Engineer: The target is a bacterial DUF3368 domain-containing protein, possibly a single domain of it: MAELSTPPPVIDTSPLIFLTTANYLHLLQTLYPKVLVPQMVATEIEQYGEADPTFQAVQAVDWLIETEISSISKAVQDFNLDPGESAVLTWAKQHPGTEAILDDLAGRRCAKRLGIPVRGTLGLVLAAKQRGHLPAARPVIADLKQAGMYLSDRVIDQALALVGE

The starting minibinder is: LRELTPEERAEDRLRNAREKSRKLQEFVAERTAEIKKKLAEAKKSKKARKEFIQAVLNFPVRAKLMIKQIINILEGQDNPF

The two are predicted to dock like this:
């Protein structure tokens, strides 16, 4: 029997913050057996503090795997991204087929330019709904907004239409 | 429900950016007060000193996320997921 495998995705700080704050971190595991967290992203989360719900939630699971890169790829450096996004995109460029999970506009533009598959926090919610792991996307989107994520009404309408809500 | 005109969308972006900026200003004020309180306590124990240092280190990381969202709003980029 041949086993098919997909490389684990690599995630930035922003999706981890919003999913943990809204209490949906487990959503990642419904989509992926494991998710890679670059050391630079893990360091940012540690700076939120040991009492922070995001730090605690990330430490409580064993399917978030920390990874390291030795240096930021020159192609990624040209986009002048922050360290976490740069690490995510460098890893994904070095491991073709790896999906980058990140929200920031500049990082998403870099991913698109370099041919890196990219998905944001809202895209995770939609994927989980489409795969039957969520009964509805609408309440999750409302919880993400409450957690501080900006989502325009236009984007929300497009997302809900995509999943028939 | 009618679609917004380009001018109405621009005004929505400005209003939303001002709201997020107000939230950032509130965060800055609250964190500044917290840091001052923790500084006053930092001389009393190693634990209080570590808490002060952590509060200082945490501030720019949290502020960065809020600033990035303001920039995204002002640029008008909509997230296609």
């Amino acid at each position: 029997m041949a086993e098919l495998s997909t490389p684990p995705p690599v995630i930035d700080t922003s999706p981890l913050i919003f999913l943990t704050t809204a209490n949906y971190l487990h959503l990642l595991q419904t989509l992926y057996p494991k998710v890679l967290v670059p050391q630079m992203v893990a360091t940012e989360i540690e700076q939120y503090g040991e009492a922070d719900p995001t730090f605690q939630a990330v430490q409580a699971v064993d399917w978030l795997i920390e990874t390291e890169i030795s240096s930021i790829s020159k192609a990624v450096q040209d986009f002048n991204l922050d360290p976490g996004e740069s690490a995510v995109l460098t890893w994904a460029k070095q491991h073709p087929g790896t999906e980058a999970i990140l929200d920031d506009l500049a990082g998403r533009r870099c991913a698109k330019r370099l041919g890196i598959p990219v998905r944001g926090t809202l895209g995770l919610v939609l994927a989980a709904k489409q795969r039957g792991h969520l009964p509805a996307a609408r309440p999750v989107i409302a919880d993400l907004k409450q957690a501080g994520m900006y989502l325009s009404d236009r984007v929300i309408d497009q997302a809900l239409a995509l999943v028939g809500e | 429900l009618r679609e917004l005109t380009p001018e109405e969308r621009a005004e929505d972006r400005l209003r939303n950016a001002r709201e997020k900026s107000r939230k950032l200003q509130e965060f800055v004020a609250e964190r500044t007060a917290e840091i001052k309180k923790k500084l006053a306590e930092a001389k009393k124990s190693k634990k209080a000193r570590k808490e002060f240092i952590q509060a200082v280190l945490n501030f720019p990381v949290r502020a960065k996320l809020m600033i990035k969202q303001i920039i995204n709003i002002l640029e008008g980029q909509d997230n296609p997921f």

Analyst: All structures and binding changes here are computed, not measured in a lab.

Engineer: True or false: the binder mutation V61→K changes binding very little.

Analyst: False; predicted binding deteriorates sharply. V61, in the binder's second helix, rests against target Y48, whereas the lysine design has no reliable placement. In this sequence, a long, charged side chain may be hard to settle there. The starting binder remains the parent sequence.

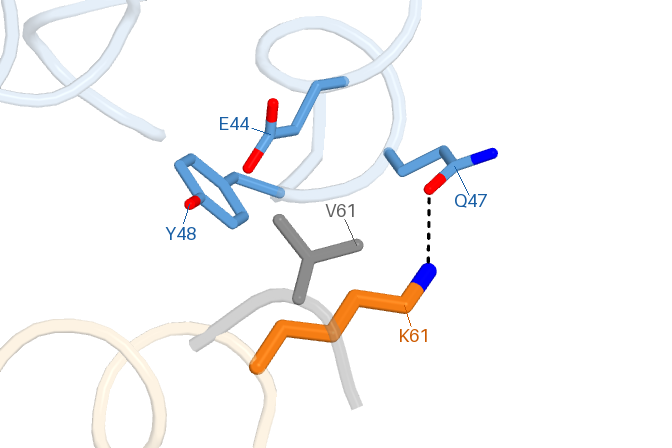
V61→K near target E44, Q47 and Y48, with the old side chain gray, the new one orange and target residues blue. These views use one predicted model apiece and draw its polar contacts as dashes; a bond that most other predictions lack is treated as absent in the text.

Engineer: How would you classify binding with K68→R and N72→M, both in the second helix?

Analyst: Essentially unchanged in the prediction. K68 forms salt bridges with target D82 and E85; arginine keeps the charge and pairs with D82 and D104. N72 lies against target L105, while methionine only grazes target D103 and Y150. Binder Q69 gains contact with target F18, but hydrogen bonds from binder N16 to Y150 and Q69 to the G148 backbone disappear. Neither mutation is kept.

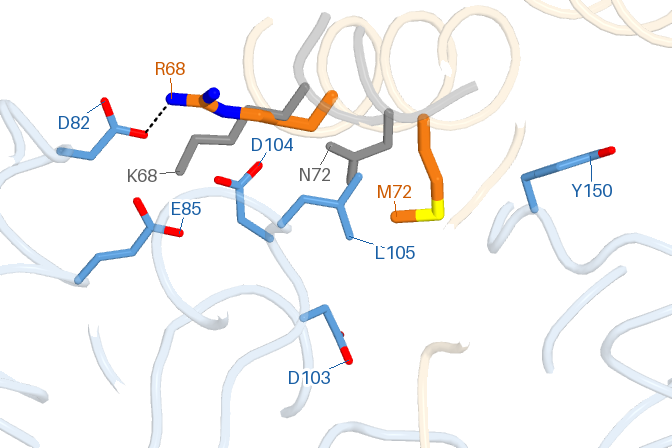
K68→R and N72→M with target D82, E85, D103, D104, L105 and Y150.

Engineer: Are Q69→L and Q77→G likely to be harmful?

Analyst: Yes, likely very harmful, so both are dropped. Binder Q69 hydrogen-bonds to the backbone of target G148 and Y150, which leucine's side chain cannot do. Q77, in the binder's tail, touches target L105, and glycine removes that side chain. Either loss could explain why the design finds no dependable position.

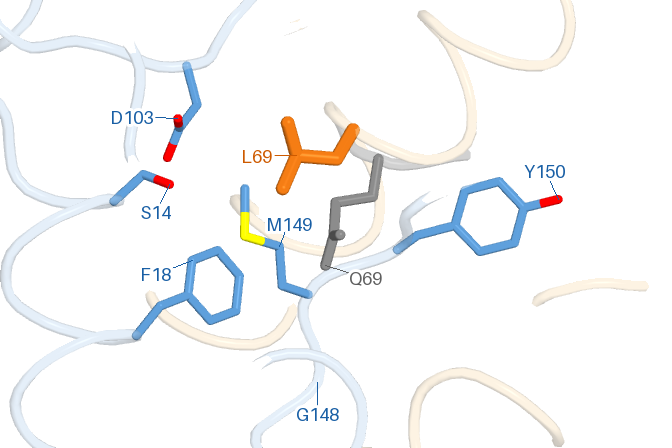
Q69→L near target G148, M149 and Y150.

Engineer: True or false: R62→L with N79→S makes little difference.

Analyst: False; modelled binding deteriorates, and the parent sequence stays. R62, in the second helix, leans on target Y48 and pairs with D52, while tail residue N79 only brushes the target. The new placement is uncertain. Losing the salt bridge is a plausible cause, though the mutations are not separated.

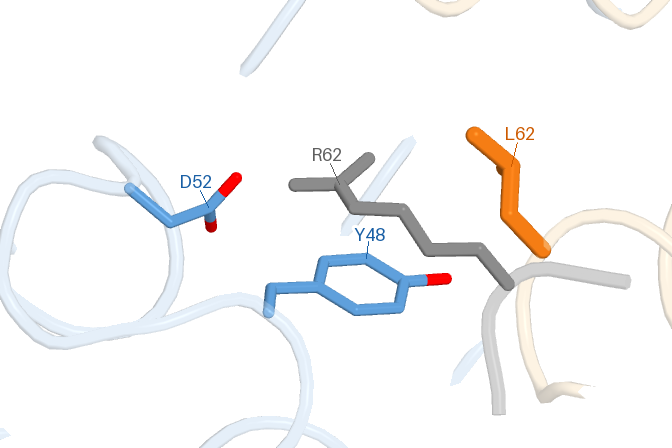
R62→L beside target Y48 and D52.

Engineer: Does F81→Q increase binding, decrease it or leave it unchanged?

Analyst: A large decrease is predicted, with no trustworthy binding arrangement. The binder's terminal F81 nestles among target L122, L126, Q158, A159 and L162, and its backbone hydrogen-bonds to G120. Polar glutamine probably cannot replace an aromatic ring in this mostly hydrophobic pocket. F81 stays.

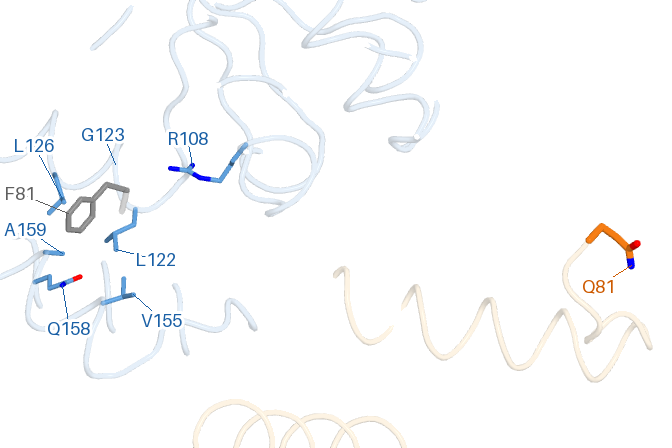
F81→Q, laid onto the earlier design's pose, with target L122, L126, Q158 and A159.

Engineer: Are N58→D and V61→L likely to hurt?

Analyst: Yes, likely harmful, and both are discarded. The original residues sit in the second helix against target Y48; the mutant cannot be placed with confidence. Aspartate might be repelled by this acidic neighborhood, or leucine might fit poorly.

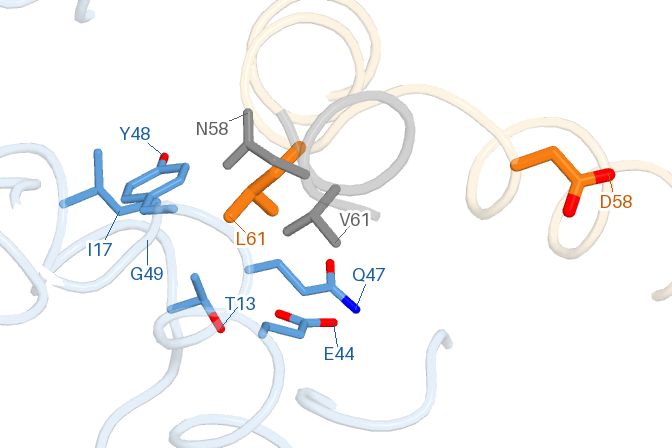
N58→D and V61→L near target I17, E44, Q47 and Y48.

Engineer: True or false: L65→E with K68→Q changes binding very little.

Analyst: True, as predicted, but the binder adopts a different pose. In the parent sequence, L65 contacts target S14, I17 and F18, and K68 pairs with target D82 and E85. Neither replacement holds a lasting contact, so this does not show that the original pose tolerates them. Neither is kept.

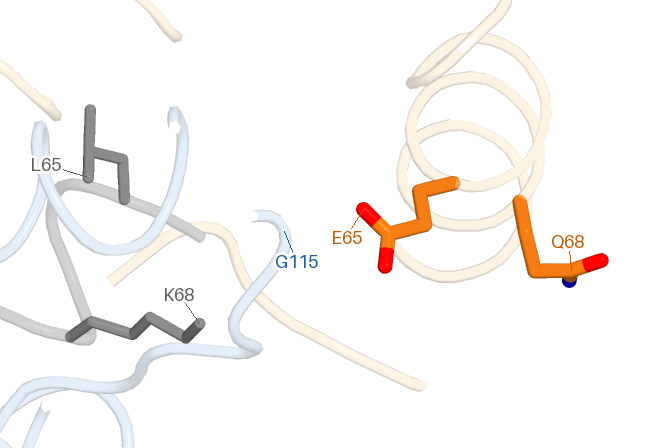
L65→E and K68→Q near target G115, with the old binder laid onto the new pose.

Engineer: How would you classify D12→E and K20→L, in the first helix?

Analyst: Predicted binding is increased. D12 has no persistent partner, while the longer glutamate just reaches target R154. Leucine gives up K20's hydrogen bond to the target G148 backbone but keeps the contact with Y150, whose ring suits a nonpolar neighbor. Elsewhere, binder N72 and the P80 backbone gain hydrogen bonds to target D104 and R108, respectively. Either mutation may be responsible, and both enter the parent sequence.

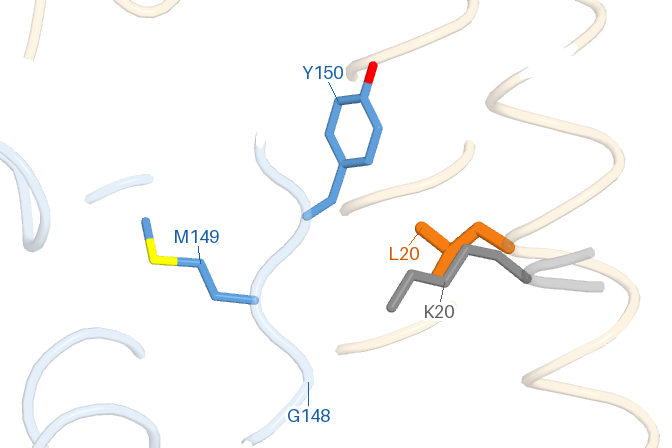
K20→L beside target G148, M149 and Y150.

Engineer: Are N58→R and K64→W, in the second helix, likely to be harmful?

Analyst: No, likely neutral. N58 now has no stable contact, whereas arginine lies against target Y48 and hydrogen-bonds to its backbone. Tryptophan trades K64's salt bridge with target D82 for a hydrogen bond and packing there. Binder Q77 loses target L105. Gains and losses may cancel, and the parent sequence stands.

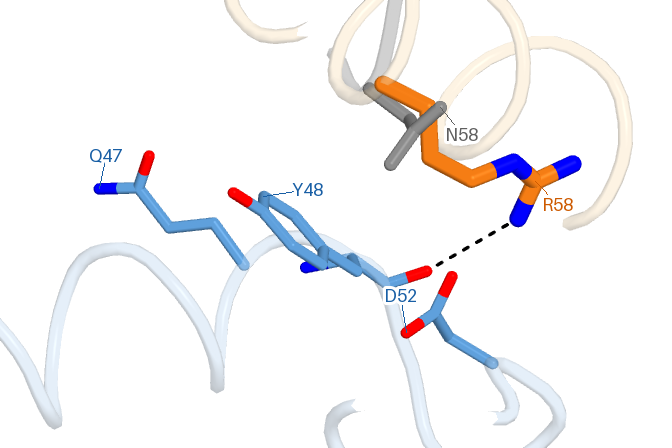
N58→R near target Q47, Y48 and D52.

Engineer: True or false: V61→K changes binding very little in the current parent sequence.

Analyst: False; predicted binding improves greatly, and K61 is kept. Valine touches only target Y48. Lysine lies along target I17 and Y48, forms a salt bridge with D52 and hydrogen-bonds to T54, using both its hydrocarbon stem and its charged tip. Binder L57, N72 and E75 also gain contacts.

The same mutation fares badly without E12 and L20. Perhaps that pair steadies a pose in which lysine can reach its partners.

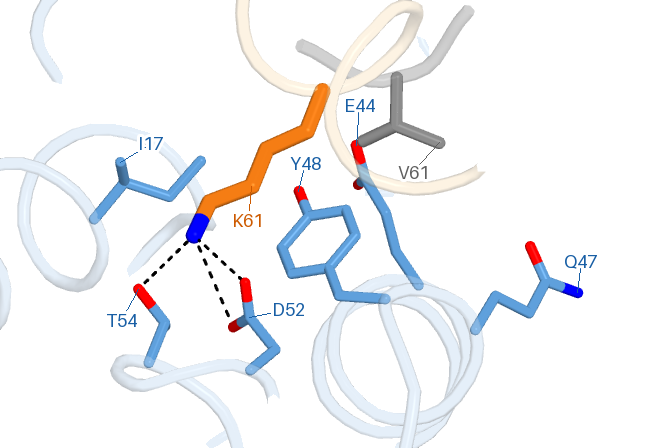
V61→K with target I17, Y48, D52 and T54.

Engineer: How would you classify R49→F?

Analyst: Computed binding is about unchanged. Neither side chain at this second-helix position engages the target consistently, so R49 stays.

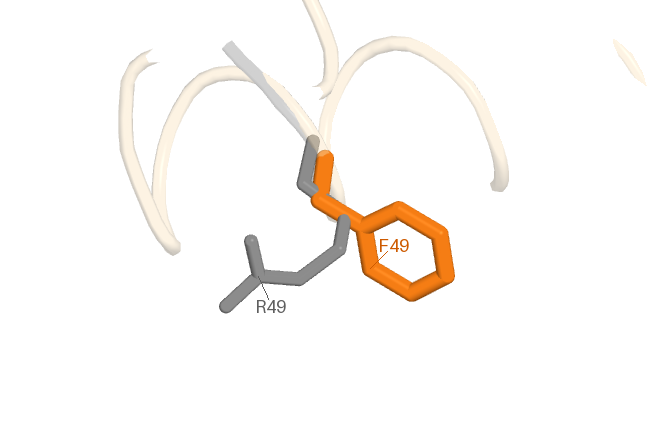
R49→F, with no target residue close enough to draw.

Engineer: Are E12→A and K68→E likely to be harmful?

Analyst: Yes, likely very harmful. Binder E12 now forms a salt bridge with target R154, which alanine loses. K68 pairs with target D82 and E85, whereas glutamate puts negative charge beside D82 and D104. Hydrogen bonds from binder N72, Q77 and P80 also vanish. Repulsion and the lost bridges could both contribute, and neither mutation is kept.

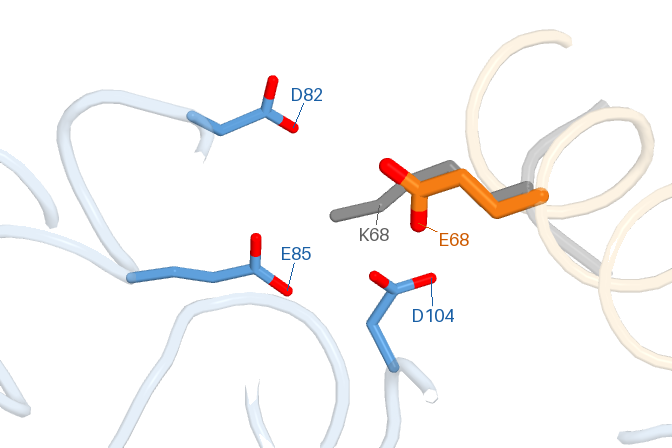
K68→E facing target D82, E85 and D104.

Engineer: True or false: A10→E has little effect on binding.

Analyst: True, in the prediction. This first-helix position makes no sustained target contact with either residue, and the parent sequence keeps alanine.

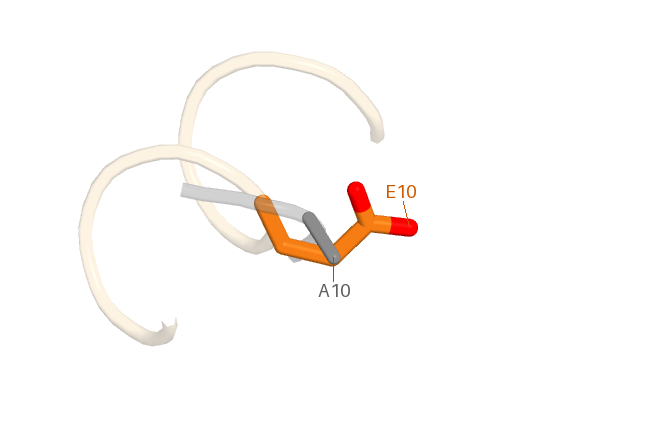
A10→E, with no target residue near enough to show.

Engineer: How would you classify A10→E combined with A33→K?

Analyst: Predicted binding is again about unchanged. Both first-helix positions stay clear of the target before and after, so the charges apparently find no partners there. Neither is adopted.

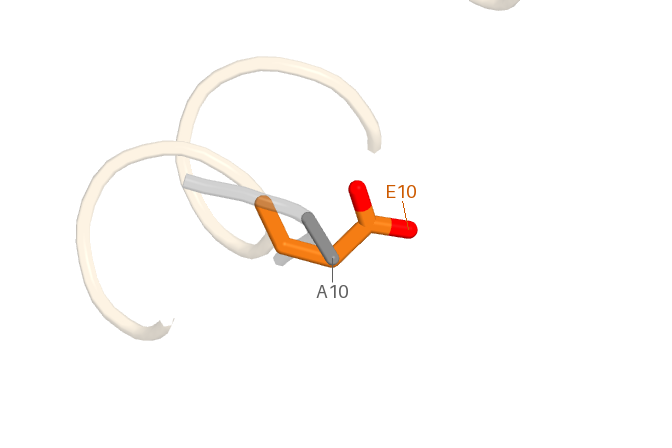
A10→E, without any target residue in drawing range.

Engineer: Are P60→F and I71→T likely to be harmful?

Analyst: No, likely beneficial, and both are kept. Neither second-helix position steadily touches the target before or after, and binder K64 loses its salt bridge with target D82, so contacts do not explain the gain. Removing proline might steady the helix, but its effect is not isolated.

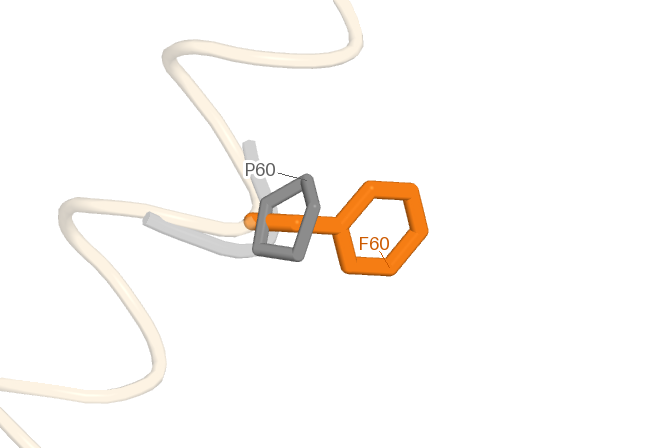
P60→F, with no target residue close enough to draw.

Engineer: Which design is best overall?

Analyst: This one, carrying D12→E, K20→L, P60→F, V61→K and I71→T. It is predicted to bind far better than the start, with a confidently modelled interface: LRELTPEERAEERLRNARELSRKLQEFVAERTAEIKKKLAEAKKSKKARKEFIQAVLNFFKRAKLMIKQITNILEGQDNPF

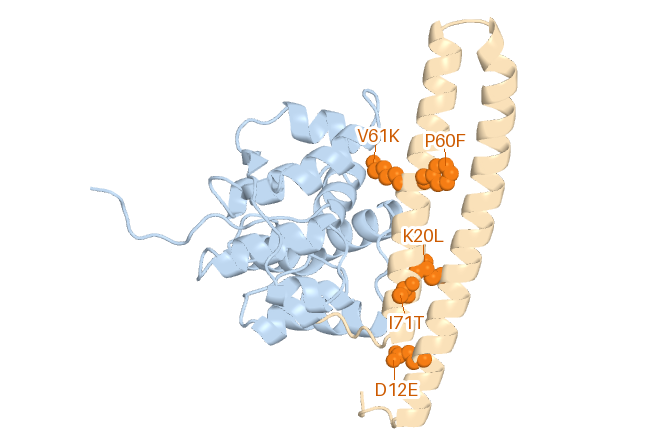
The whole final complex, with the target pale blue, the binder pale orange and side chains that differ from the start as orange spheres.

Engineer: What does this target want from a binder?

Analyst: The predictions favor aromatic F81 in the target's L122/L126/L162 pocket and, with E12 and L20 present, K61 reaching past target Y48 to D52 and T54. They also favor a positive residue at binder position 68, facing target D82 and D104, and acidic E12 opposite target R154, though these are only tested in combinations.

In the modelled interface, nonpolar L65 covers target I17 and F18, and L20 and I73 meet target Y150. Polar Q69 bonds to the target backbone at G148 and Y150, and N72 to D104.

The predictions argue against glutamine at binder position 81 and, less directly, against negative charge at 68 or removing the polar groups at 62 and 69. The tested changes at 10, 33 and 49 offer no predicted gain, and position 61 shows that a mutation's value can depend on the rest of the binder.